# Side-chain swaps in a nanobody against BrxF

The target is the BREX-3 system P-loop-containing protein BrxF from Sporosarcina.

Target sequence: MQFIIELKNIIPDLKKRYFKQVFIHEHKSGNTVKNYSSECNIPYLNLNLELAKLLQGIQINRRPYKIADYLNQRLNAMTEEIICLDYFELLFEPSLQINPFDLFENISKNKTLIIAWRGNIHDGHFIQAEPGHPEYRVYPTDDALVIK

Starting nanobody, numbered sequentially along the chain: QVQLVESGGGSVQAGGSLRLSCAASGNLSDFGTVGWFRQAPGKEREGVAALDTDDGSTYYADSVKGRFTVSLDNAKNTVYLQMNSLKPEDTALYYCAAMNIITKSGPFKISWYNYWGQGTQVTVSA

Folding the sequences together gives this model.
Amino acid sequence: MQFIIELKNIIPDLKKRYFKQVFIHEHKSGNTVKNYSSECNIPYLNLNLELAKLLQGIQINRRPYKIADYLNQRLNAMTEEIICLDYFELLFEPSLQINPFDLFENISKNKTLIIAWRGNIHDGHFIQAEPGHPEYRVYPTDDALVIK
Amino acid sequence: QVQLVESGGGSVQAGGSLRLSCAASGNLSDFGTVGWFRQAPGKEREGVAALDTDDGSTYYADSVKGRFTVSLDNAKNTVYLQMNSLKPEDTALYYCAAMNIITKSGPFKISWYNYWGQGTQVTVSA
């Protein structure tokens, strides 16, 4: 309830930034970004599902260029200027050698991205998975806008 | 709904010090950013200091750098503004404020702060 109002209040400022992205810290069962997309009639993409479809259609490799090119082309081809993104754990697969935050940052030059982050945030870092997990990664939040 | 209450304002001669406190009814560490703003008569409200509750980073307006210090005491659920070397131009109504947003690039956008105190007066005489 309050979140939809807060997000609407920052969208105008977000559109003025060079990197037009905001990360929404979702609790494990949260659907804040999904609910916002439904209420405001904004496109919502489950990136794990998008990537699963891509991988099924291509018998070859998971090279970083192909996945990054796909997502760039997919999102930039949409006529909508604001897009909600959710569920992108597949991007942390080690063999892909992709930094999802760099990927989103680049796309956000042209599209306004509202991104559901379902990992941890601690001491100025996005934290994917736990120590010892093959997908464990730590990324600084840096200039990113984060709503807790 | 979280309520913010400032205290510690008063009158002091130039060169003096004051410490403002901001108590909250909810847990301050659950916000992204807590900050201090001020408004002098006839002027627009301006950012003074802010603190990122996630990594502890602090931000200051150029006019107060080196003189003011913002800090958070999680045990007391209170944010402080220590004001040293006060000047007459520091005279203003000082507000505590909070927002759910974490940002490293200019955390003083007033429209992003959703929680505000009523303010406490600071008067600095020459």
């Amino acid at each position: 309830m309050q979140f939809i109002i807060e997000l609407k209040n920052i969208i105008p400022d977000l559109k003025k930034r060079y990197f037009k992205q905001v990360f929404i810290h979702e609790h494990k069962s949260g659907n804040t970004v999904k609910n916002y997309s439904s209420e405001c009639n904004i496109p919502y993409l489950n990136l794990n599902l998008e990537l699963a479809k891509l991988l099924q259609g291509i018998q070859i490799n998971r090279r970083p260029y192909k996945i990054a090119d796909y997502l760039n082309q997919r999102l930039n081809a949409m006529t909508e200027e604001i897009i909600c993104l959710d569920y992108f754990e597949l991007l942390f697969e080690p063999s892909l050698q992709i930094n999802p935050f760099d990927l989103f940052e680049n796309i956000s030059k042209n599209k306004t991205l509202i991104i559901a982050w379902r990992g941890n945030i601690h001491d100025g870092h996005f934290i994917q998975a736990e120590p010892g997990h093959p997908e464990y990664r730590v990324y600084p939040t840096d200039d990113a806008l984060v709503i807790k | 709904q979280v309520q913010l209450v400032e205290s510690g304002g008063g009158s002091v001669q130039a060169g003096g010090s004051l410490r403002l406190s901001c108590a909250a009814s909810g847990n301050l560490s659950d916000f992204g950013t807590v900050g201090w703003f001020r408004q002098a008569p006839g002027k627009e409200r301006e950012g003074v200091a802010a603190l990122d509750t996630d990594d502890g980073s602090t931000y200051y307006a150029d006019s107060v750098k080196g003189r003011f210090t913002v800090s958070l005491d999680n045990a007391k659920n209170t944010v402080y503004l220590q004001m040293n070397s006060l000047k007459p131009e520091d005279t203003a109504l000082y507000y505590c404020a909070a927002m759910n947003i974490i940002t490293k690039s200019g955390p003083f956008k007033i429209s992003w702060y959703n929680y505000w105190g009523q303010g406490t007066q600071v008067t600095v005489s020459a």

All structures and binding effects here are predicted by computation, and none was measured in an experiment.

## D30M+D54E+D55E+S105I

With D30M+D54E+D55E+S105I, predicted binding is greatly reduced. In the parent, the design each candidate is built from and compared with, CDR2 residues D54 and D55 lie against target D123 and G124. The binder's S105 hydrogen-bonds to target R17, which isoleucine's side chain cannot do, and its D30 only grazes target K148. The candidate has no reliable modelled placement, so no single swap can be blamed, and all are dropped.

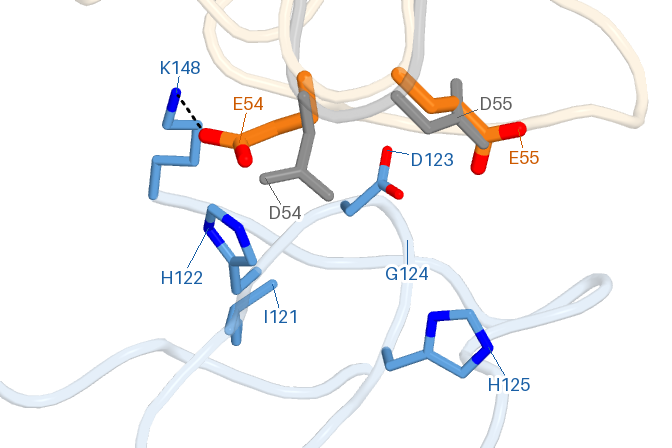
D54E and D55E near target D123, G124 and K148, with old side chains gray, new ones orange and target residues blue. Dashes in these pictures mark polar contacts in a single prediction; the discussion ignores those that don't recur across predictions.

## D52R

D52R improves predicted binding. The aspartate in CDR2 has no consistent contact with BrxF, whereas arginine reaches a hydrogen bond with target T141. The binder's I102 also gains contact with target V146, though its F31 loses a backbone bond to target K148. Greater length and a positive charge plausibly suit this acidic part of BrxF. This candidate becomes the parent.

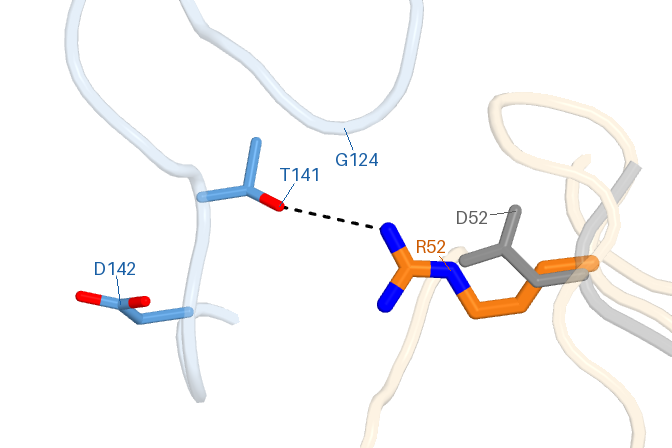
D52R beside target G124, T141 and D142.

## D54Y+D55N+K104R+S111V

Combining D54Y+D55N+K104R+S111V sharply reduces predicted binding. The parent's D54 and D55 meet target D123, its K104 rests against target D142 and D143, and its S111 skims target N9 and D13. No dependable complex emerges for the candidate, leaving the cause unresolved, and the parent stays.

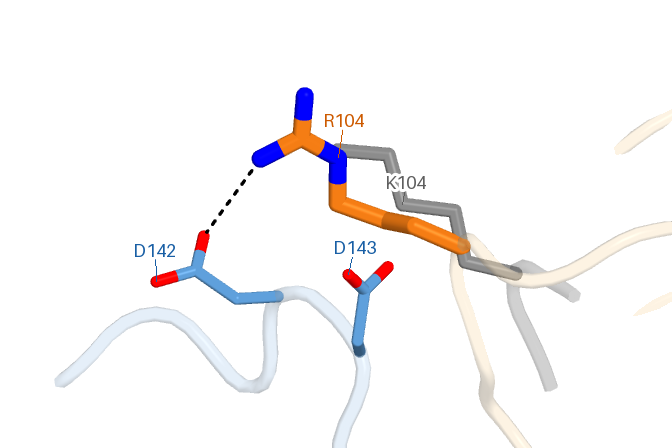
K104R beside target D142 and D143.

## D55G

For D55G, predicted binding is reduced. Aspartate sits against target D123, which glycine hardly reaches, and the binder's I102 loses its contact with target V146. Removing the side chain probably costs packing and may loosen CDR2, so D55 is kept.

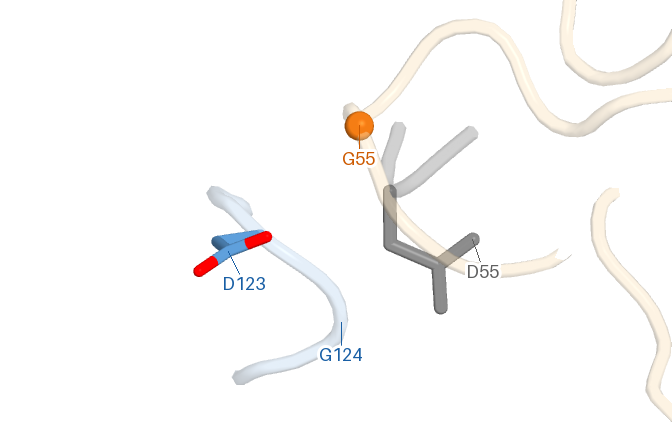
D55G near target D123 and G124.

## G106D

With G106D, predicted binding is improved. Glycine makes no lasting target contact from this CDR3 position, but aspartate forms a salt bridge with target R17. Elsewhere, the binder's S111 gains a backbone hydrogen bond to target N9, while its K109 loses packing against target D13. The new charge pair is the likeliest source of the gain, and D106 joins R52 in the parent.

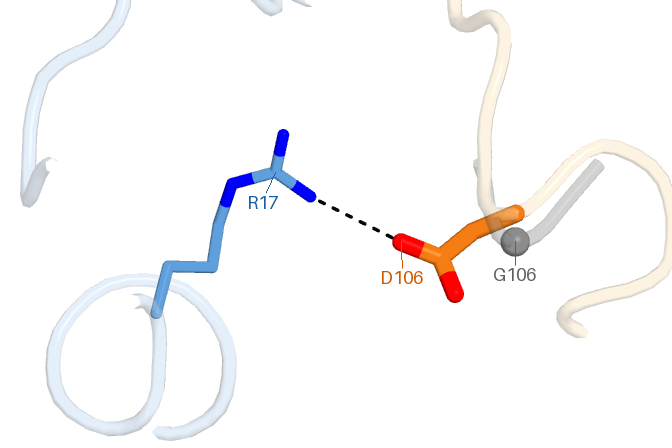
G106D beside target R17.

## R52N+I102M+W112Y+N114G

R52N+I102M+W112Y+N114G leaves predicted binding greatly reduced. The binder's N52 and G114 give up the light contacts their predecessors make in this parent. Its Y112 keeps tryptophan's hydrogen bond to target D13 but misses target L145, while its M102 extends to target I121. Lost coverage may outweigh that extra reach, but the effects cannot be separated. None of these swaps is retained.

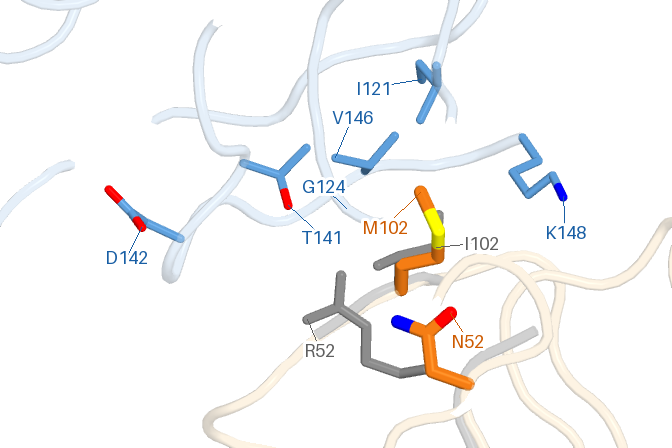
I102M and R52N among target I121, T141, V146 and K148.

## S29N+N100Y+S105T+N114S

Together, S29N+N100Y+S105T+N114S improve predicted binding. The binder's N100 hydrogen-bonds to E6 in a target helix; Y100 instead lies along that helix's Q2, F3 and E6 and hydrogen-bonds to Q2, preserving the backbone bond to target K148. The binder's S114 bonds to target E6, which N114 only brushes in this parent.

The binder's N29 keeps a backbone bond to target K148, and its T105 still bonds to target R17 while trading hydrogen bonds to target D143 for packing. Broader coverage of the helix may help, but the credit belongs to the group, which enters the parent intact.

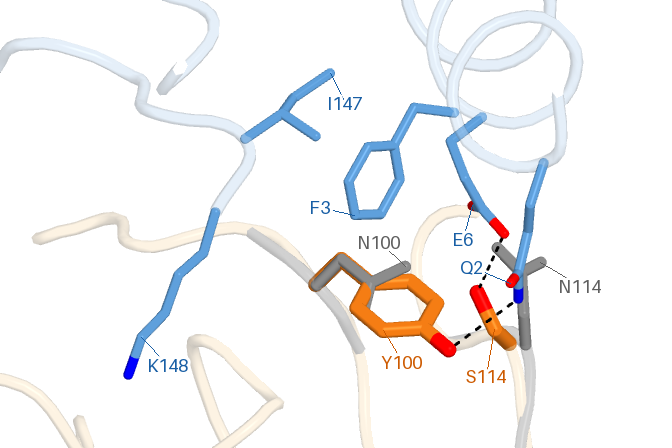
N100Y and N114S near target Q2, F3, E6 and K148.

## I101L

I101L strongly reduces predicted binding. Isoleucine makes only glancing contact with target I10, V146 and I147, while leucine presses against these and L145. The binder's F31, however, loses its backbone bond to target K148. Leucine's different branching may shift the surrounding loops, though the contacts do not explain so large a drop. I101 stays.

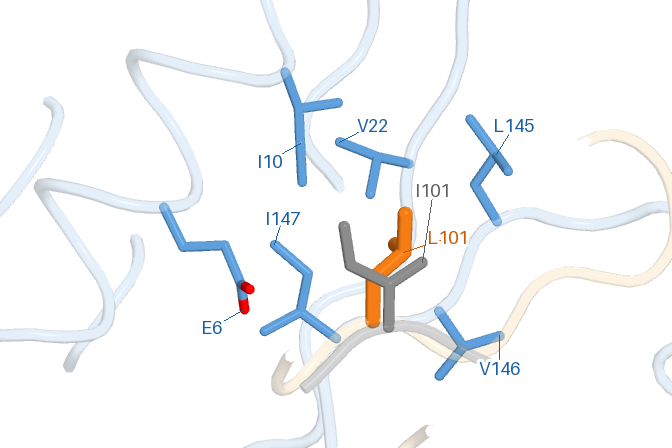
I101L among target I10, L145, V146 and I147.

## N29Q

After N29Q, predicted binding is essentially unchanged. Both residues hydrogen-bond to target K148 through the CDR1 backbone, which probably explains why a longer side chain matters little. The parent keeps N29.

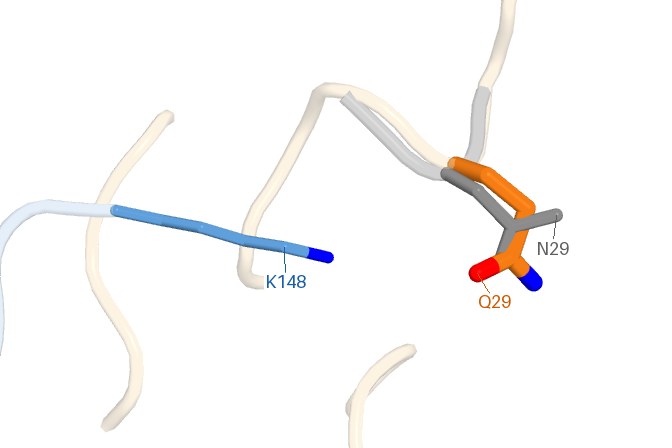
N29Q beside target K148.

## I102F

Swapping in I102F greatly reduces predicted binding. Phenylalanine preserves isoleucine's backbone bond to target V146 and its packing with V146 and K148, and also reaches target I121. Yet the binder's F31 loses its bond to target K148. The rigid ring may be too bulky here, and the swap is discarded.

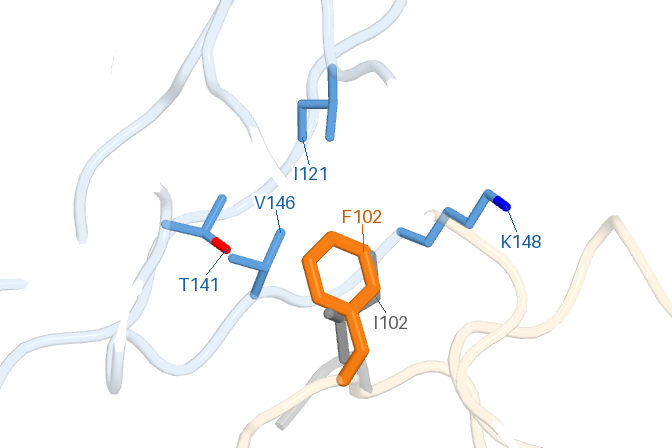
I102F among target I121, V146 and K148.

## I102L

I102L leaves predicted binding about the same. Leucine reproduces the backbone bond to target V146 and the packing with V146 and K148. This site appears to accept either branching pattern at isoleucine's size. With nothing gained, I102 remains.

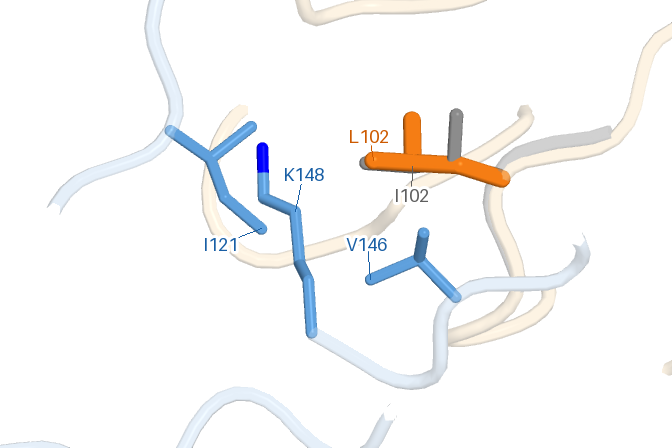
I102L among target I121, V146 and K148.

## W112R

With W112R, predicted binding falls steeply. The parent's CDR3 tryptophan covers target I10, D13 and L145 and hydrogen-bonds to D13. Arginine could in principle pair with that aspartate, but the candidate cannot be placed with confidence. A flexible, charged chain is probably a poor cover for the hydrophobic residues, and W112 stays.

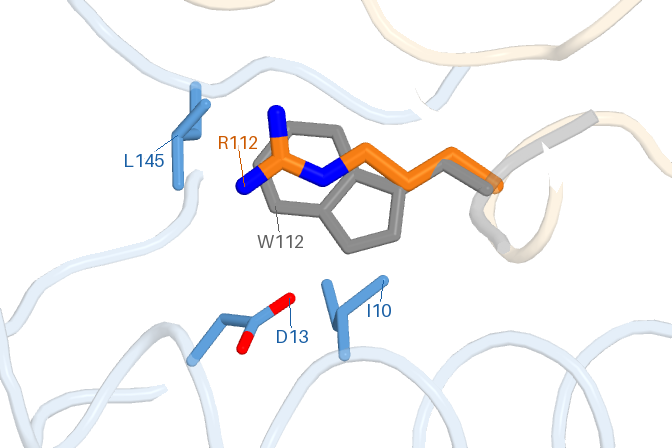
W112R near target I10, D13 and L145.

## W112F

W112F reduces predicted binding. Phenylalanine still meets target I10 and D13, but loses both the contact with L145 and the hydrogen bond to D13. This suggests that tryptophan's larger ring and its NH donor are useful, so the parent retains it.

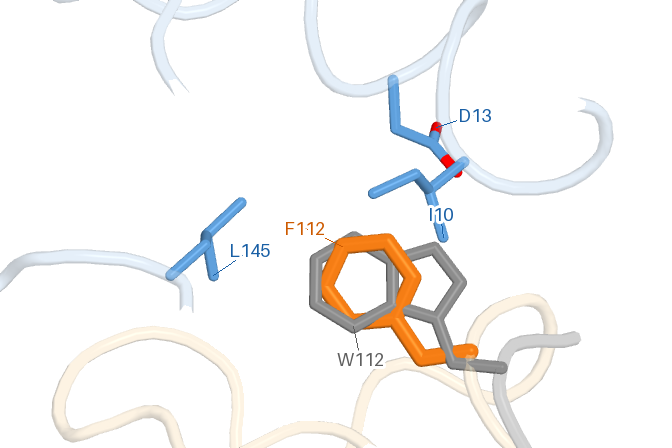
W112F near target I10, D13 and L145.

## D55N

Under D55N, predicted binding holds roughly steady. Asparagine rests against target D123 and G124 just as aspartate does. Taken with the glycine result, this suggests that side-chain shape matters more here than charge. The parent keeps D55.

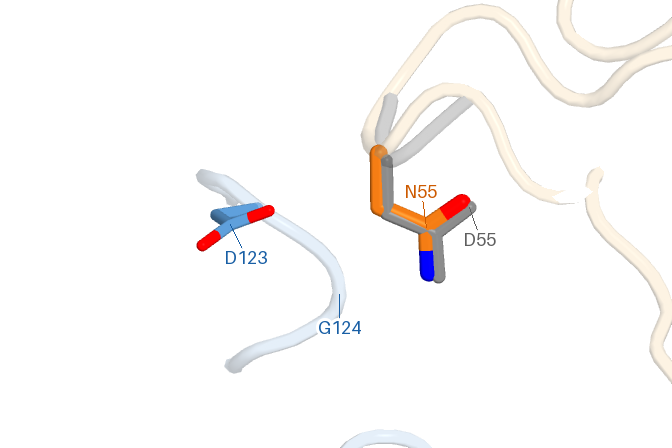
D55N beside target D123 and G124.

## S114N

The reversion S114N reduces predicted binding. Either residue hydrogen-bonds to target E6, but with asparagine the binder's Y100 loses contact with target F3. The smaller serine may let the tyrosine settle against the helix. This comparison isolates a benefit of S114 in the current parent, where it remains.

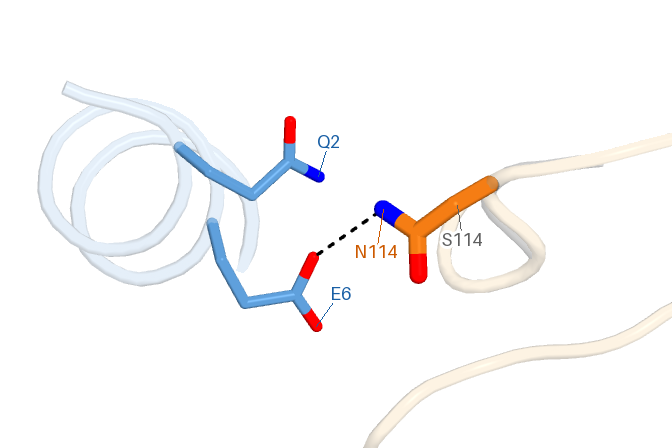
S114N near target Q2 and E6.

## I102E

For I102E, predicted binding is heavily reduced. Isoleucine nestles against target V146 and K148, whereas the glutamate candidate has no trustworthy modelled arrangement. Burying a charge beside valine probably costs more than the nearby lysine can repay. The swap is rejected.

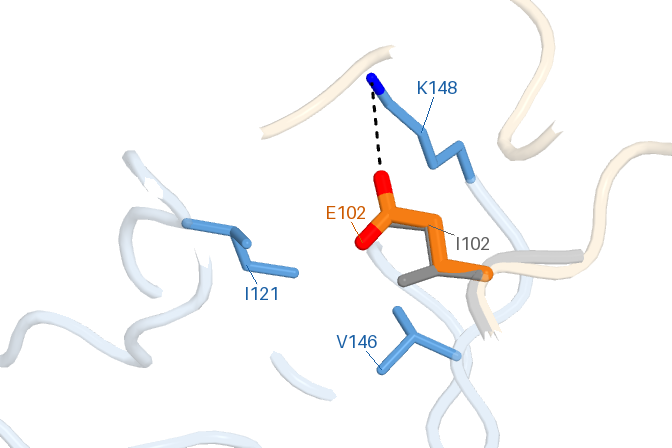
I102E near target I121, V146 and K148.

## T103Y

T103Y brings a large reduction in predicted binding. Threonine only grazes target L145, and the tyrosine candidate yields no reliable complex. A light contact need not mean spare room: the ring may crowd the interface or distort CDR3, though no contacts are available to confirm this. T103 is kept.

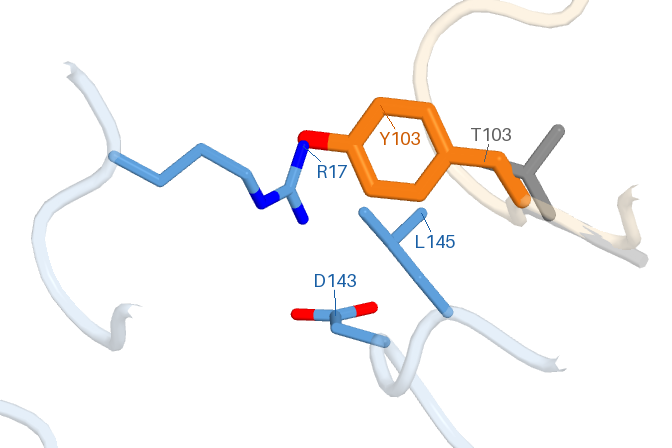
T103Y laid onto the parent's pose, near target R17, D143 and L145.

## D54H

With D54H, predicted binding is reduced. Histidine keeps aspartate's backbone bond to target D123 and adds contacts with target I121, G124 and T141. Meanwhile, the binder's R52 loses its bond to T141, and its D55 and T105 lose packing with target D123 and D143, respectively. Histidine seems to gain at its neighbours' expense, so D54 stays.

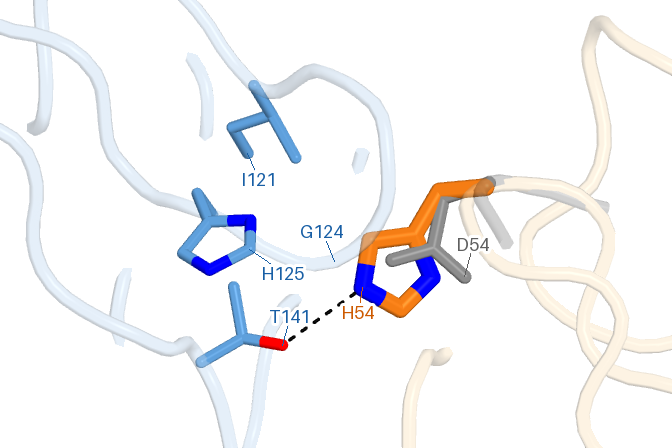
D54H among target I121, G124, H125 and T141.

## The resulting nanobody

The best design overall carries S29N+D52R+N100Y+S105T+G106D+N114S. Its predicted binding is greatly improved over the start, and its interface is modelled with confidence.

Final sequence: QVQLVESGGGSVQAGGSLRLSCAASGNLNDFGTVGWFRQAPGKEREGVAALRTDDGSTYYADSVKGRFTVSLDNAKNTVYLQMNSLKPEDTALYYCAAMYIITKTDPFKISWYSYWGQGTQVTVSA

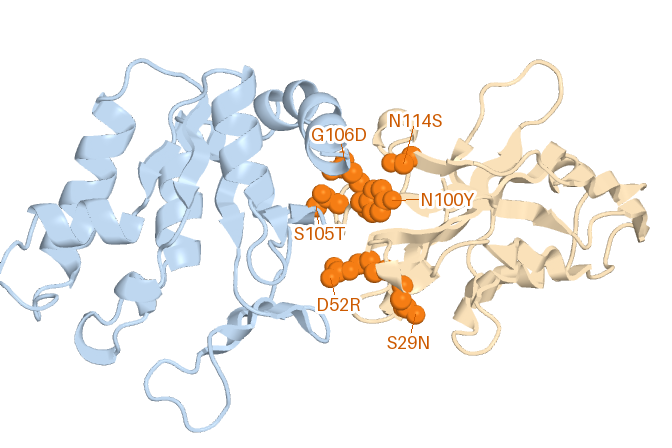
The whole final complex, with the target pale blue, the binder pale orange and side chains that differ from the start as orange spheres.

## What BrxF wants from a binder

The predictions favor a binder that grips the target's V146 to K148 stretch through backbone hydrogen bonds from binder positions 29, 31, 100 and 102. Position 102 suits a branched aliphatic side chain, isoleucine or leucine, while 101 prefers isoleucine to leucine.

Along the target's helical surface, they favor tryptophan at binder position 112 to cover I10 and bond to D13, and a small serine at 114 facing E6. The binder's Y100 covers target Q2, F3 and E6, although its benefit is never tested alone. Its K109 pairs with target D13 and is never varied.

Around the target's loops, the favored binder residues are arginine at 52 toward T141, aspartate at 106 opposite R17, aspartate at 54, and aspartate or asparagine at 55.

The predictions argue against phenylalanine or glutamate at binder position 102, tyrosine at 103, histidine at 54, glycine at 55, and arginine or phenylalanine at 112. Extra contacts at one position are worth little in these models when they come with the loss of contacts that other residues already make.